# Side-chain replacements in a minibinder against a carrier domain-containing protein

The target is a carrier domain-containing protein from unclassified Candidatus Omnitrophota.

Target sequence: MDKRERILKVIYEGIDDYNLDLPETEHIHKALDTVLFDTIDGILDSVGFLTLSTAIEKRIAAEFCQAFALFTPDIFSREDKPLRTVGSLVGYLEGKL

Starting binder sequence: SKREERKLEFLLPVINGKIRHVERFLRDFPDDEEVAESKFLLAFFKDIRAKIRRRLRRVRAAQ

The predicted pose of the binder on its target:
């Protein structure tokens, strides 16, 4: 399995963890264009924001055997919004892992 | 709800840990080039914590 596929698997598993305890109307859809971390277009409130990011970070650590934080100081200076969607997150993580 | 209360109580140590990590960086490396961005990140995490604390107070008051 190539690196991009491993990253996508981790993100989808994190989404599955997030969805597990929620009614279907609150589920995050698993697709590349799915919005994850965006203050304008996203559906996550503060609890959801932290819940999802924690689930993804945990699975990244397990898959790649290294601690990783999604929200770092450099993320706020970037115009490309690397954490906004599943697709952009995959590209971002390919460069960092 | 009791499910929401437990979730919020779980998340508080998580966000507190993130806050402590950034605060330690700012204390230990006050002249680092990432200090300004780290202060913004800290404010972002503290805002999340404040919202979690407010929601937790409301959930507990509704018991």
């Amino acid at each position: 399995m190539d690196k991009r596929e491993r990253i996508l698997k981790v993100i989808y598993e994190g989404i599955d963890d997030y969805n597990l305890d929620l009614p279907e109307t609150e589920h995050i859809h698993k697709a590349l264009d799915t919005v994850l971390f965006d203050t304008i277009d996203g559906i996550l409130d503060s609890v959801g924001f932290l819940t999802l990011s924690t689930a993804i970070e945990k699975r990244i650590a397990a898959e790649f055997c290294q601690a990783f934080a999604l929200f770092t100081p450099d993320i706020f200076s970037r115009e490309d919004k690397p954490l906004r969607t599943v697709g952009s997150l995959v590209g971002y993580l390919e460069g960092k892992l | 709800s009791k499910r929401e209360e437990r979730k919020l109580e779980f998340l508080l140590p998580v966000i507190n840990g993130k806050i402590r990590h950034v605060e330690r960086f700012l204390r230990d490396f006050p002249d680092d080039e990432e200090v300004a961005e780290s202060k913004f990140l800290l404010a972002f995490f503290k805002d999340i914590r404040a919202k979690i604390r407010r929601r937790l107070r409301r959930v507990r008051a509704a018991q």

All structures and binding outcomes here are computed, and only experiments could confirm them.

## Round 1: K51R

K51R leaves predicted binding essentially unchanged, and the starting design remains the incumbent. In the binder's second helix, K51 rests against target S46. Arginine keeps that contact and the positive charge while adding a hydrogen bond to S46, which brings no clear net benefit.

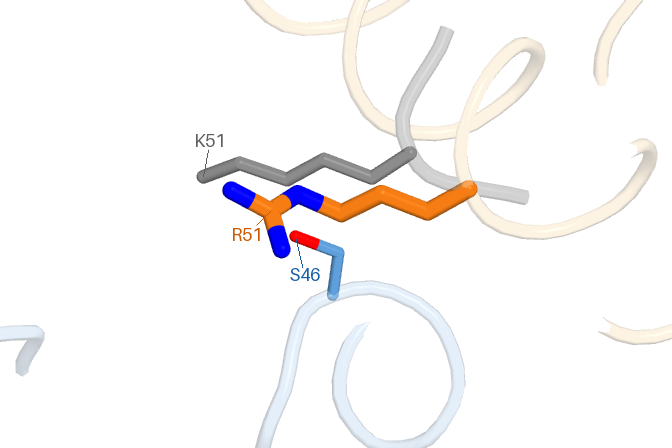
K51R beside target S46, with the old side chain in gray, the new one in orange and the target residue in blue. Here and below, any dashes link polar atoms that lie close in one sampled model; the discussion ignores those that don't recur across predictions.

## Round 2: L11A

With L11A, predicted binding is greatly reduced. L11, in the binder's first helix, lies against target V47 and L50, and the alanine variant cannot be placed reliably on the target. A methyl group is probably too small to cover this hydrophobic patch.

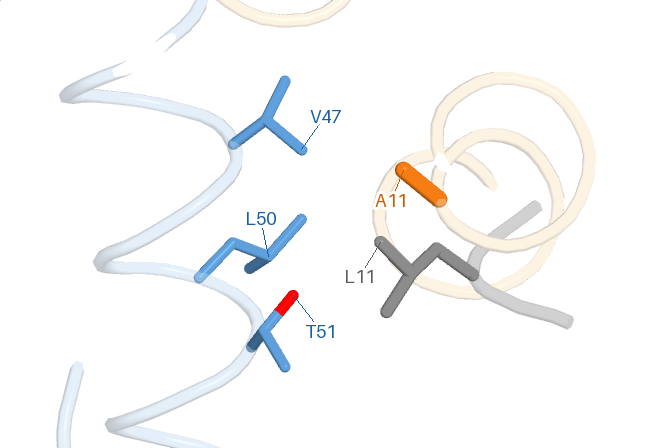
L11A with target V47, L50 and T51.

## Round 3: L11H

L11H ranks far below the incumbent. Again, no dependable bound arrangement emerges. Histidine supplies the bulk that alanine lacks but is flat and polar, suggesting that size alone does not satisfy target V47 and L50.

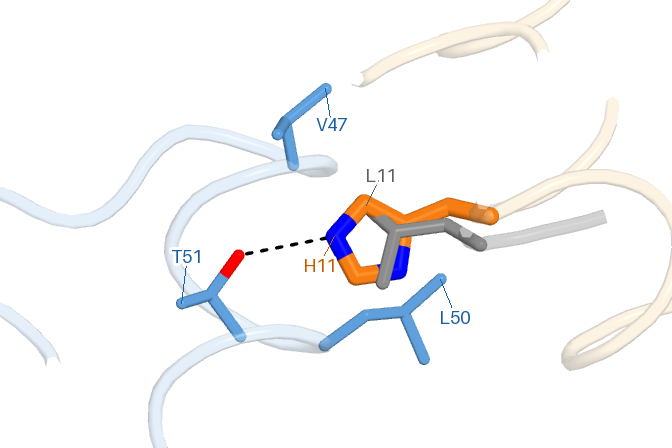
L11H with target V47, L50 and T51.

## Round 4: V14M

V14M is predicted to weaken binding sharply. Valine at this first-helix position touches target L50, whereas methionine reaches target T54 instead. The longer, more flexible side chain may fit less well beside the target helix, despite being hydrophobic too.

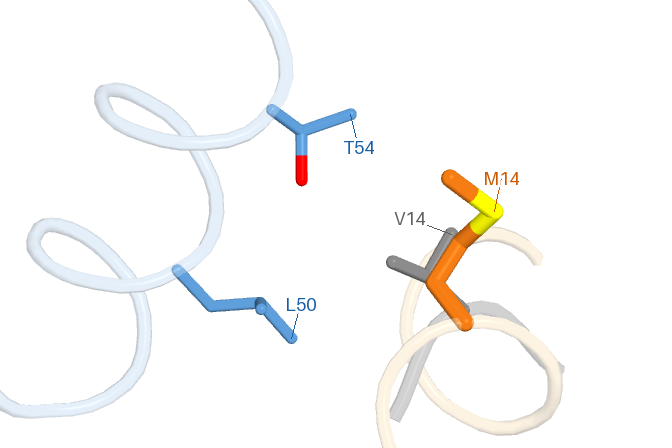
V14M near target L50 and T54.

## Round 5: L11I/F44I

The double replacement L11I/F44I ranks much lower. Binder position 11 keeps target L50 but trades V47 for T51. In the second helix, position 44 keeps target F76 and loses F49, while binder F40 and L41 lose target F76 and F71, respectively. The β-branched isoleucines may disturb the hydrophobic fit, but their individual effects cannot be separated.

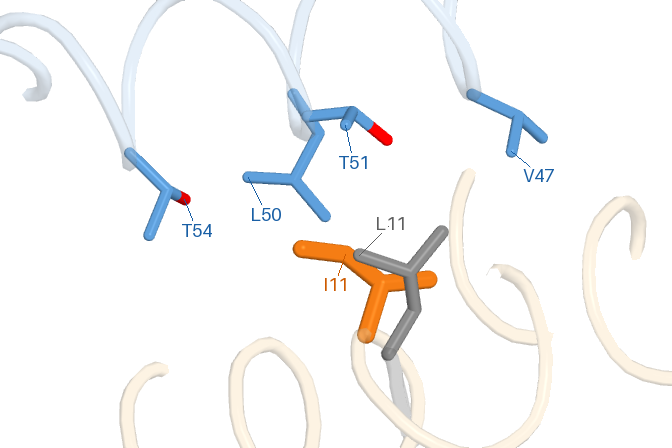
L11I among target V47, L50, T51 and T54.

## Round 6: K7N

K7N improves predicted binding and becomes the incumbent. The first-helix lysine leans on target V47, while asparagine forms a hydrogen bond with target T51. A short, neutral amide plausibly suits the threonine hydroxyl. One turn away, binder R3 gains hydrogen bonds to the backbone of target Y18 and L20, so part of the benefit may be indirect.

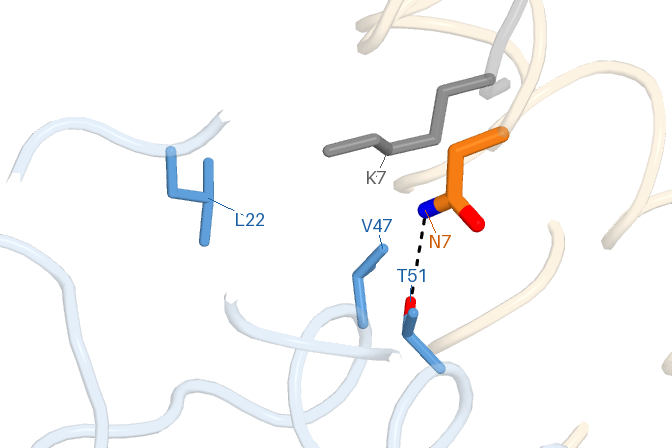
K7N with target L22, V47 and T51.

## Round 7: L41W

Predicted binding falls steeply with L41W. In the binder's second helix, L41 nestles among target F71, T72, P73 and F76. Tryptophan retains only P73 and F76, suggesting that its broad, rigid ring cannot settle against this loop as leucine does.

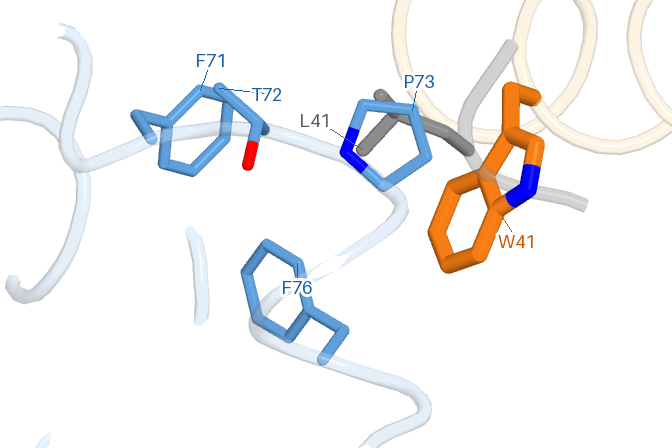
L41W against target F71, T72, P73 and F76.

## Round 8: F44M

F44M ranks lower than the incumbent. In the K7N background, binder F44 contacts target F37, S46, F71 and F76. Methionine keeps F71 and F76 but gives up the others, and binder F40 also loses target F76. A flat ring probably fills this aromatic site better than a slender, flexible chain.

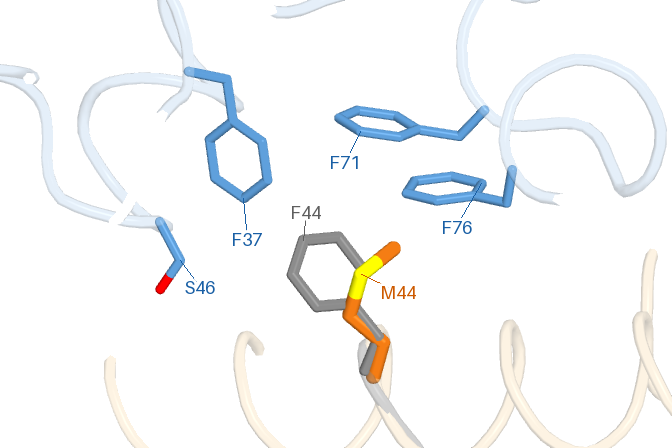
F44M among target F37, S46, F71 and F76.

## Round 9: N7A

N7A reduces predicted binding, so N7 stays. Alanine cannot form the hydrogen bond to target T51 and makes no lasting contact of its own. Binder R3 also loses its bonds to the backbone of target Y18 and L20. This mirrors round 6 and supports a role for these linked polar interactions.

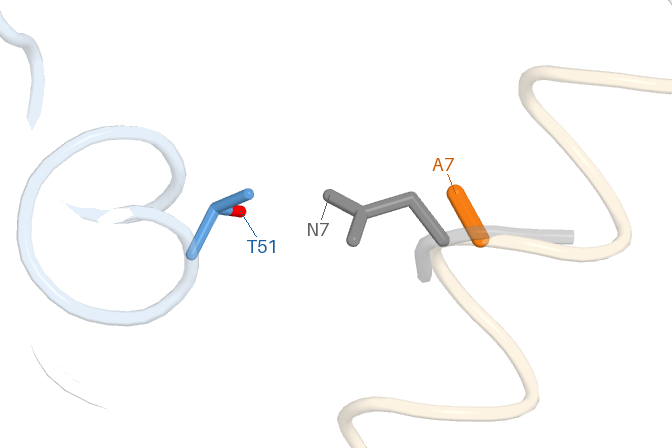
N7A opposite target T51.

## Round 10: R6K/R55N

R6K/R55N is predicted to weaken binding greatly. Position 6, in the binder's first helix, has no persistent target contact with either side chain. In the second helix, R55 forms a salt bridge with target D45 and lies along V47, whereas asparagine only grazes V47. The lost charge pair is a plausible cause, although neither replacement is tested alone.

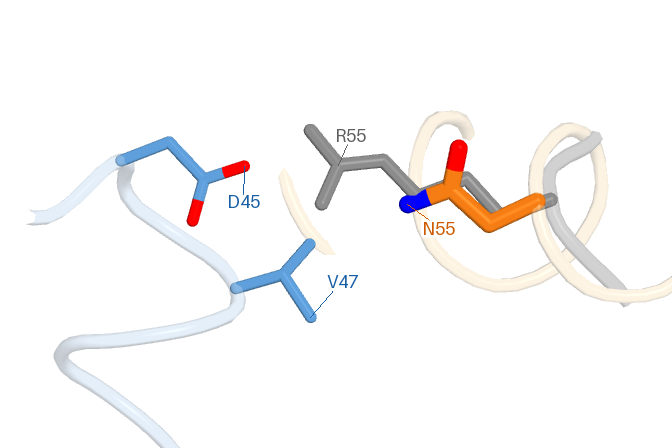
R55N near target D45 and V47.

## Round 11: K18Y

The K18Y variant ranks far lower. In the binder's first helix, K18 both touches target L50 and forms a salt bridge with target E57. Tyrosine offers E57 a neutral hydrogen bond and contacts target F71 in place of L50. These new interactions apparently do not make up for lysine's charge and fit.

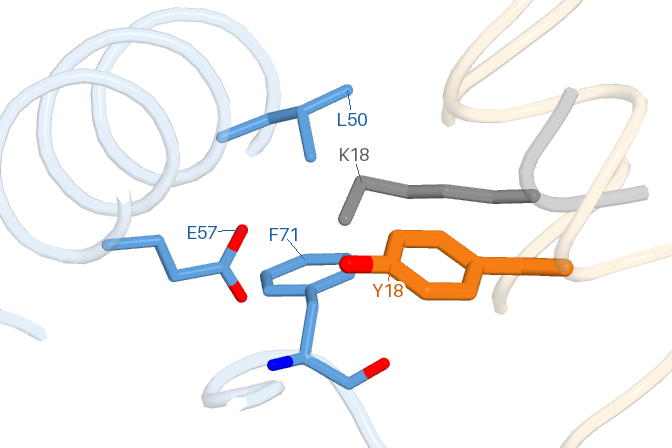
K18Y with target L50, E57 and F71.

## Round 12: K18F

K18F strongly reduces predicted binding. The modelled complex is too uncertain to assign contacts. Phenylalanine can offer target E57 neither a charge nor a hydrogen bond, and both aromatic replacements point to a preference for a flexible, positive side chain here.

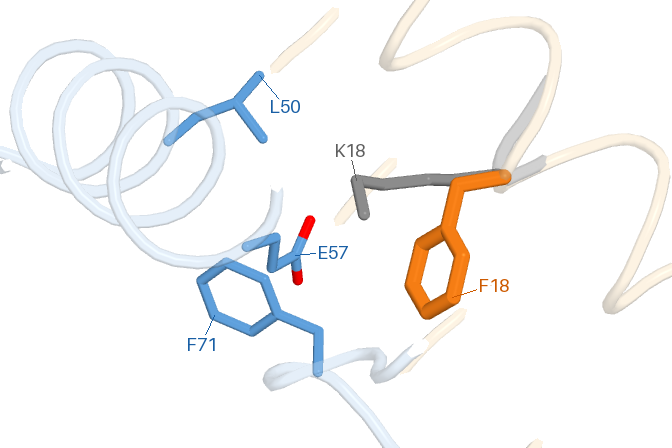
K18F superimposed on the earlier design's pose, with target L50, E57 and F71.

## Round 13: F44Y

F44Y is predicted to strengthen binding and joins K7N in the incumbent. Tyrosine preserves the ring's contacts with target S46, F71 and F76, though target F37 drops out in this comparison. Binder E37 also gains contact with target D74. Together with F44M, the result suggests that an aromatic ring suits this site, but the contacts do not explain the hydroxyl's advantage.

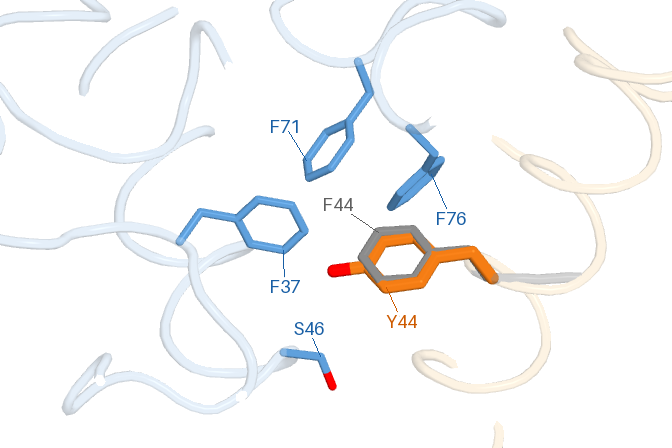
F44Y among target F37, S46, F71 and F76.

## Round 14: E37L

With E37L, the design ranks much lower. E37, in the binder's second helix, touches target P73 and D74 and hydrogen-bonds to S77. Leucine touches P73 and S77 without that bond, while binder L41 loses target F71 and binder Y44 loses target F76. A nonpolar residue may suit this partly polar surface poorly and unsettle the neighboring packing.

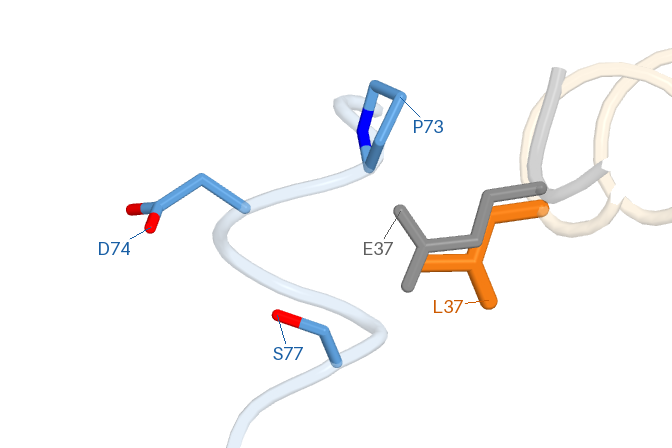
E37L beside target P73, D74 and S77.

## Round 15: E37D/I48V

E37D/I48V ranks higher, and both replacements enter the incumbent. Aspartate stays against target P73 and D74 but lacks the hydrogen bond to S77. Farther along the binder's second helix, I48 rests on target S46, while the smaller valine only brushes S46, V47 and L50. Relief of crowding is possible, but this round alone cannot assign the gain to either replacement.

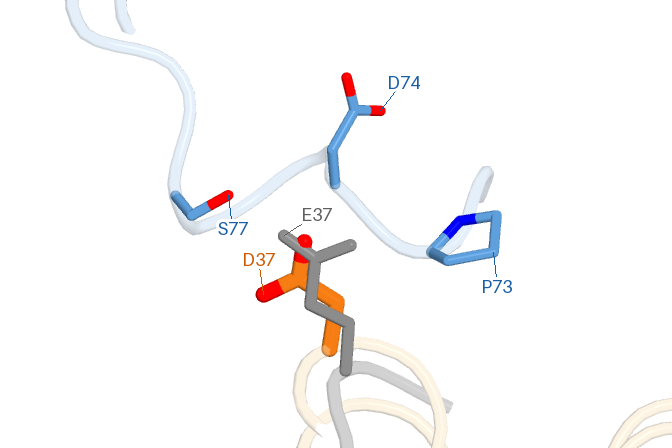
E37D beside target P73, D74 and S77.

## Round 16: D37E

After D37E, predicted binding is about the same, and the incumbent keeps D37. Glutamate retains target P73 and D74 and restores the hydrogen bond to S77 without evident benefit, which points to I48V as the likely source of the previous gain. It also suggests that E37L suffers from losing polar or acidic character more than from losing that particular bond.

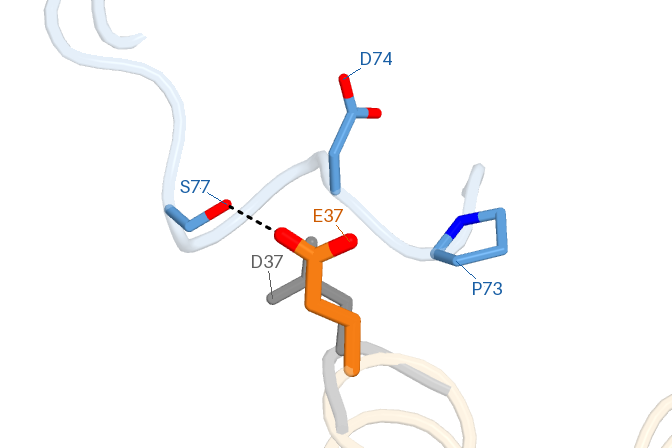
D37E beside target P73, D74 and S77.

## Round 17: N7T/R55M

N7T/R55M lowers predicted binding. Threonine makes only marginal contact with target T51, without asparagine's hydrogen bond. Methionine still lies against target V47 but cannot form arginine's salt bridge with D45. Either lost polar interaction, or both, could account for the decline.

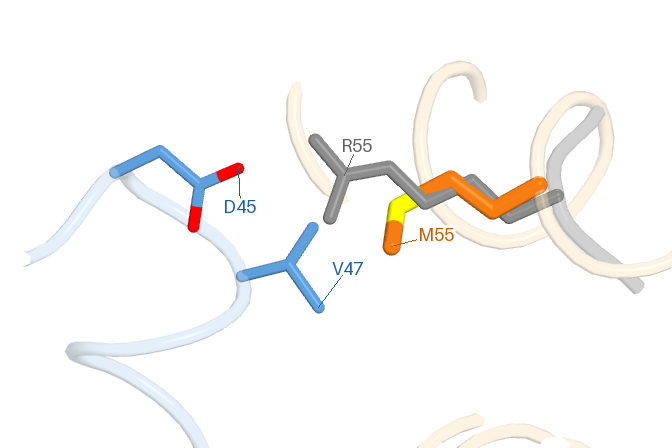
R55M near target D45 and V47.

## Final design and the target's predicted preferences

The best design carries K7N/E37D/F44Y/I48V. It ranks far above the starting binder, and its interface is predicted with confidence.

Final binder sequence: SKREERNLEFLLPVINGKIRHVERFLRDFPDDEEVADSKFLLAYFKDVRAKIRRRLRRVRAAQ

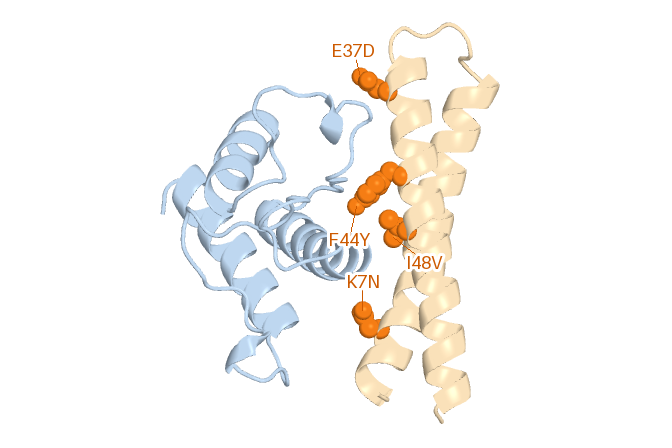
The final complex, with the target in pale blue, the binder in pale orange and side chains that differ from the start as orange spheres.

The predictions favor a closely fitted hydrophobic center. On the binder's first helix, L11 and I15 cover target L50, while F10 and V14 meet target T54. On the second, F40, L41, Y44 and F45 engage the aromatic patch around target F71 and F76. Among the side chains tried, the preferences are leucine at binder positions 11 and 41, valine at 14 and probably at 48, and an aromatic ring at 44, with tyrosine ahead of phenylalanine.

Around that center, the predictions favor matched polar partners: binder K18 with target E57, binder N7 with target T51, and probably binder R55 with target D45, although R55 is only ever replaced alongside another residue. Binder R3 adds hydrogen bonds to the target backbone. Binder position 37 accepts aspartate or glutamate, and position 51 accepts lysine or arginine.

The binder changes predicted to be unfavorable are a small or polar residue at 11, bulkier side chains at 14 or 41, loss of the ring at 44, alanine at 7, aromatics at 18 and leucine at 37. An added hydrogen bond does not by itself improve predicted binding, as K51R and D37E show.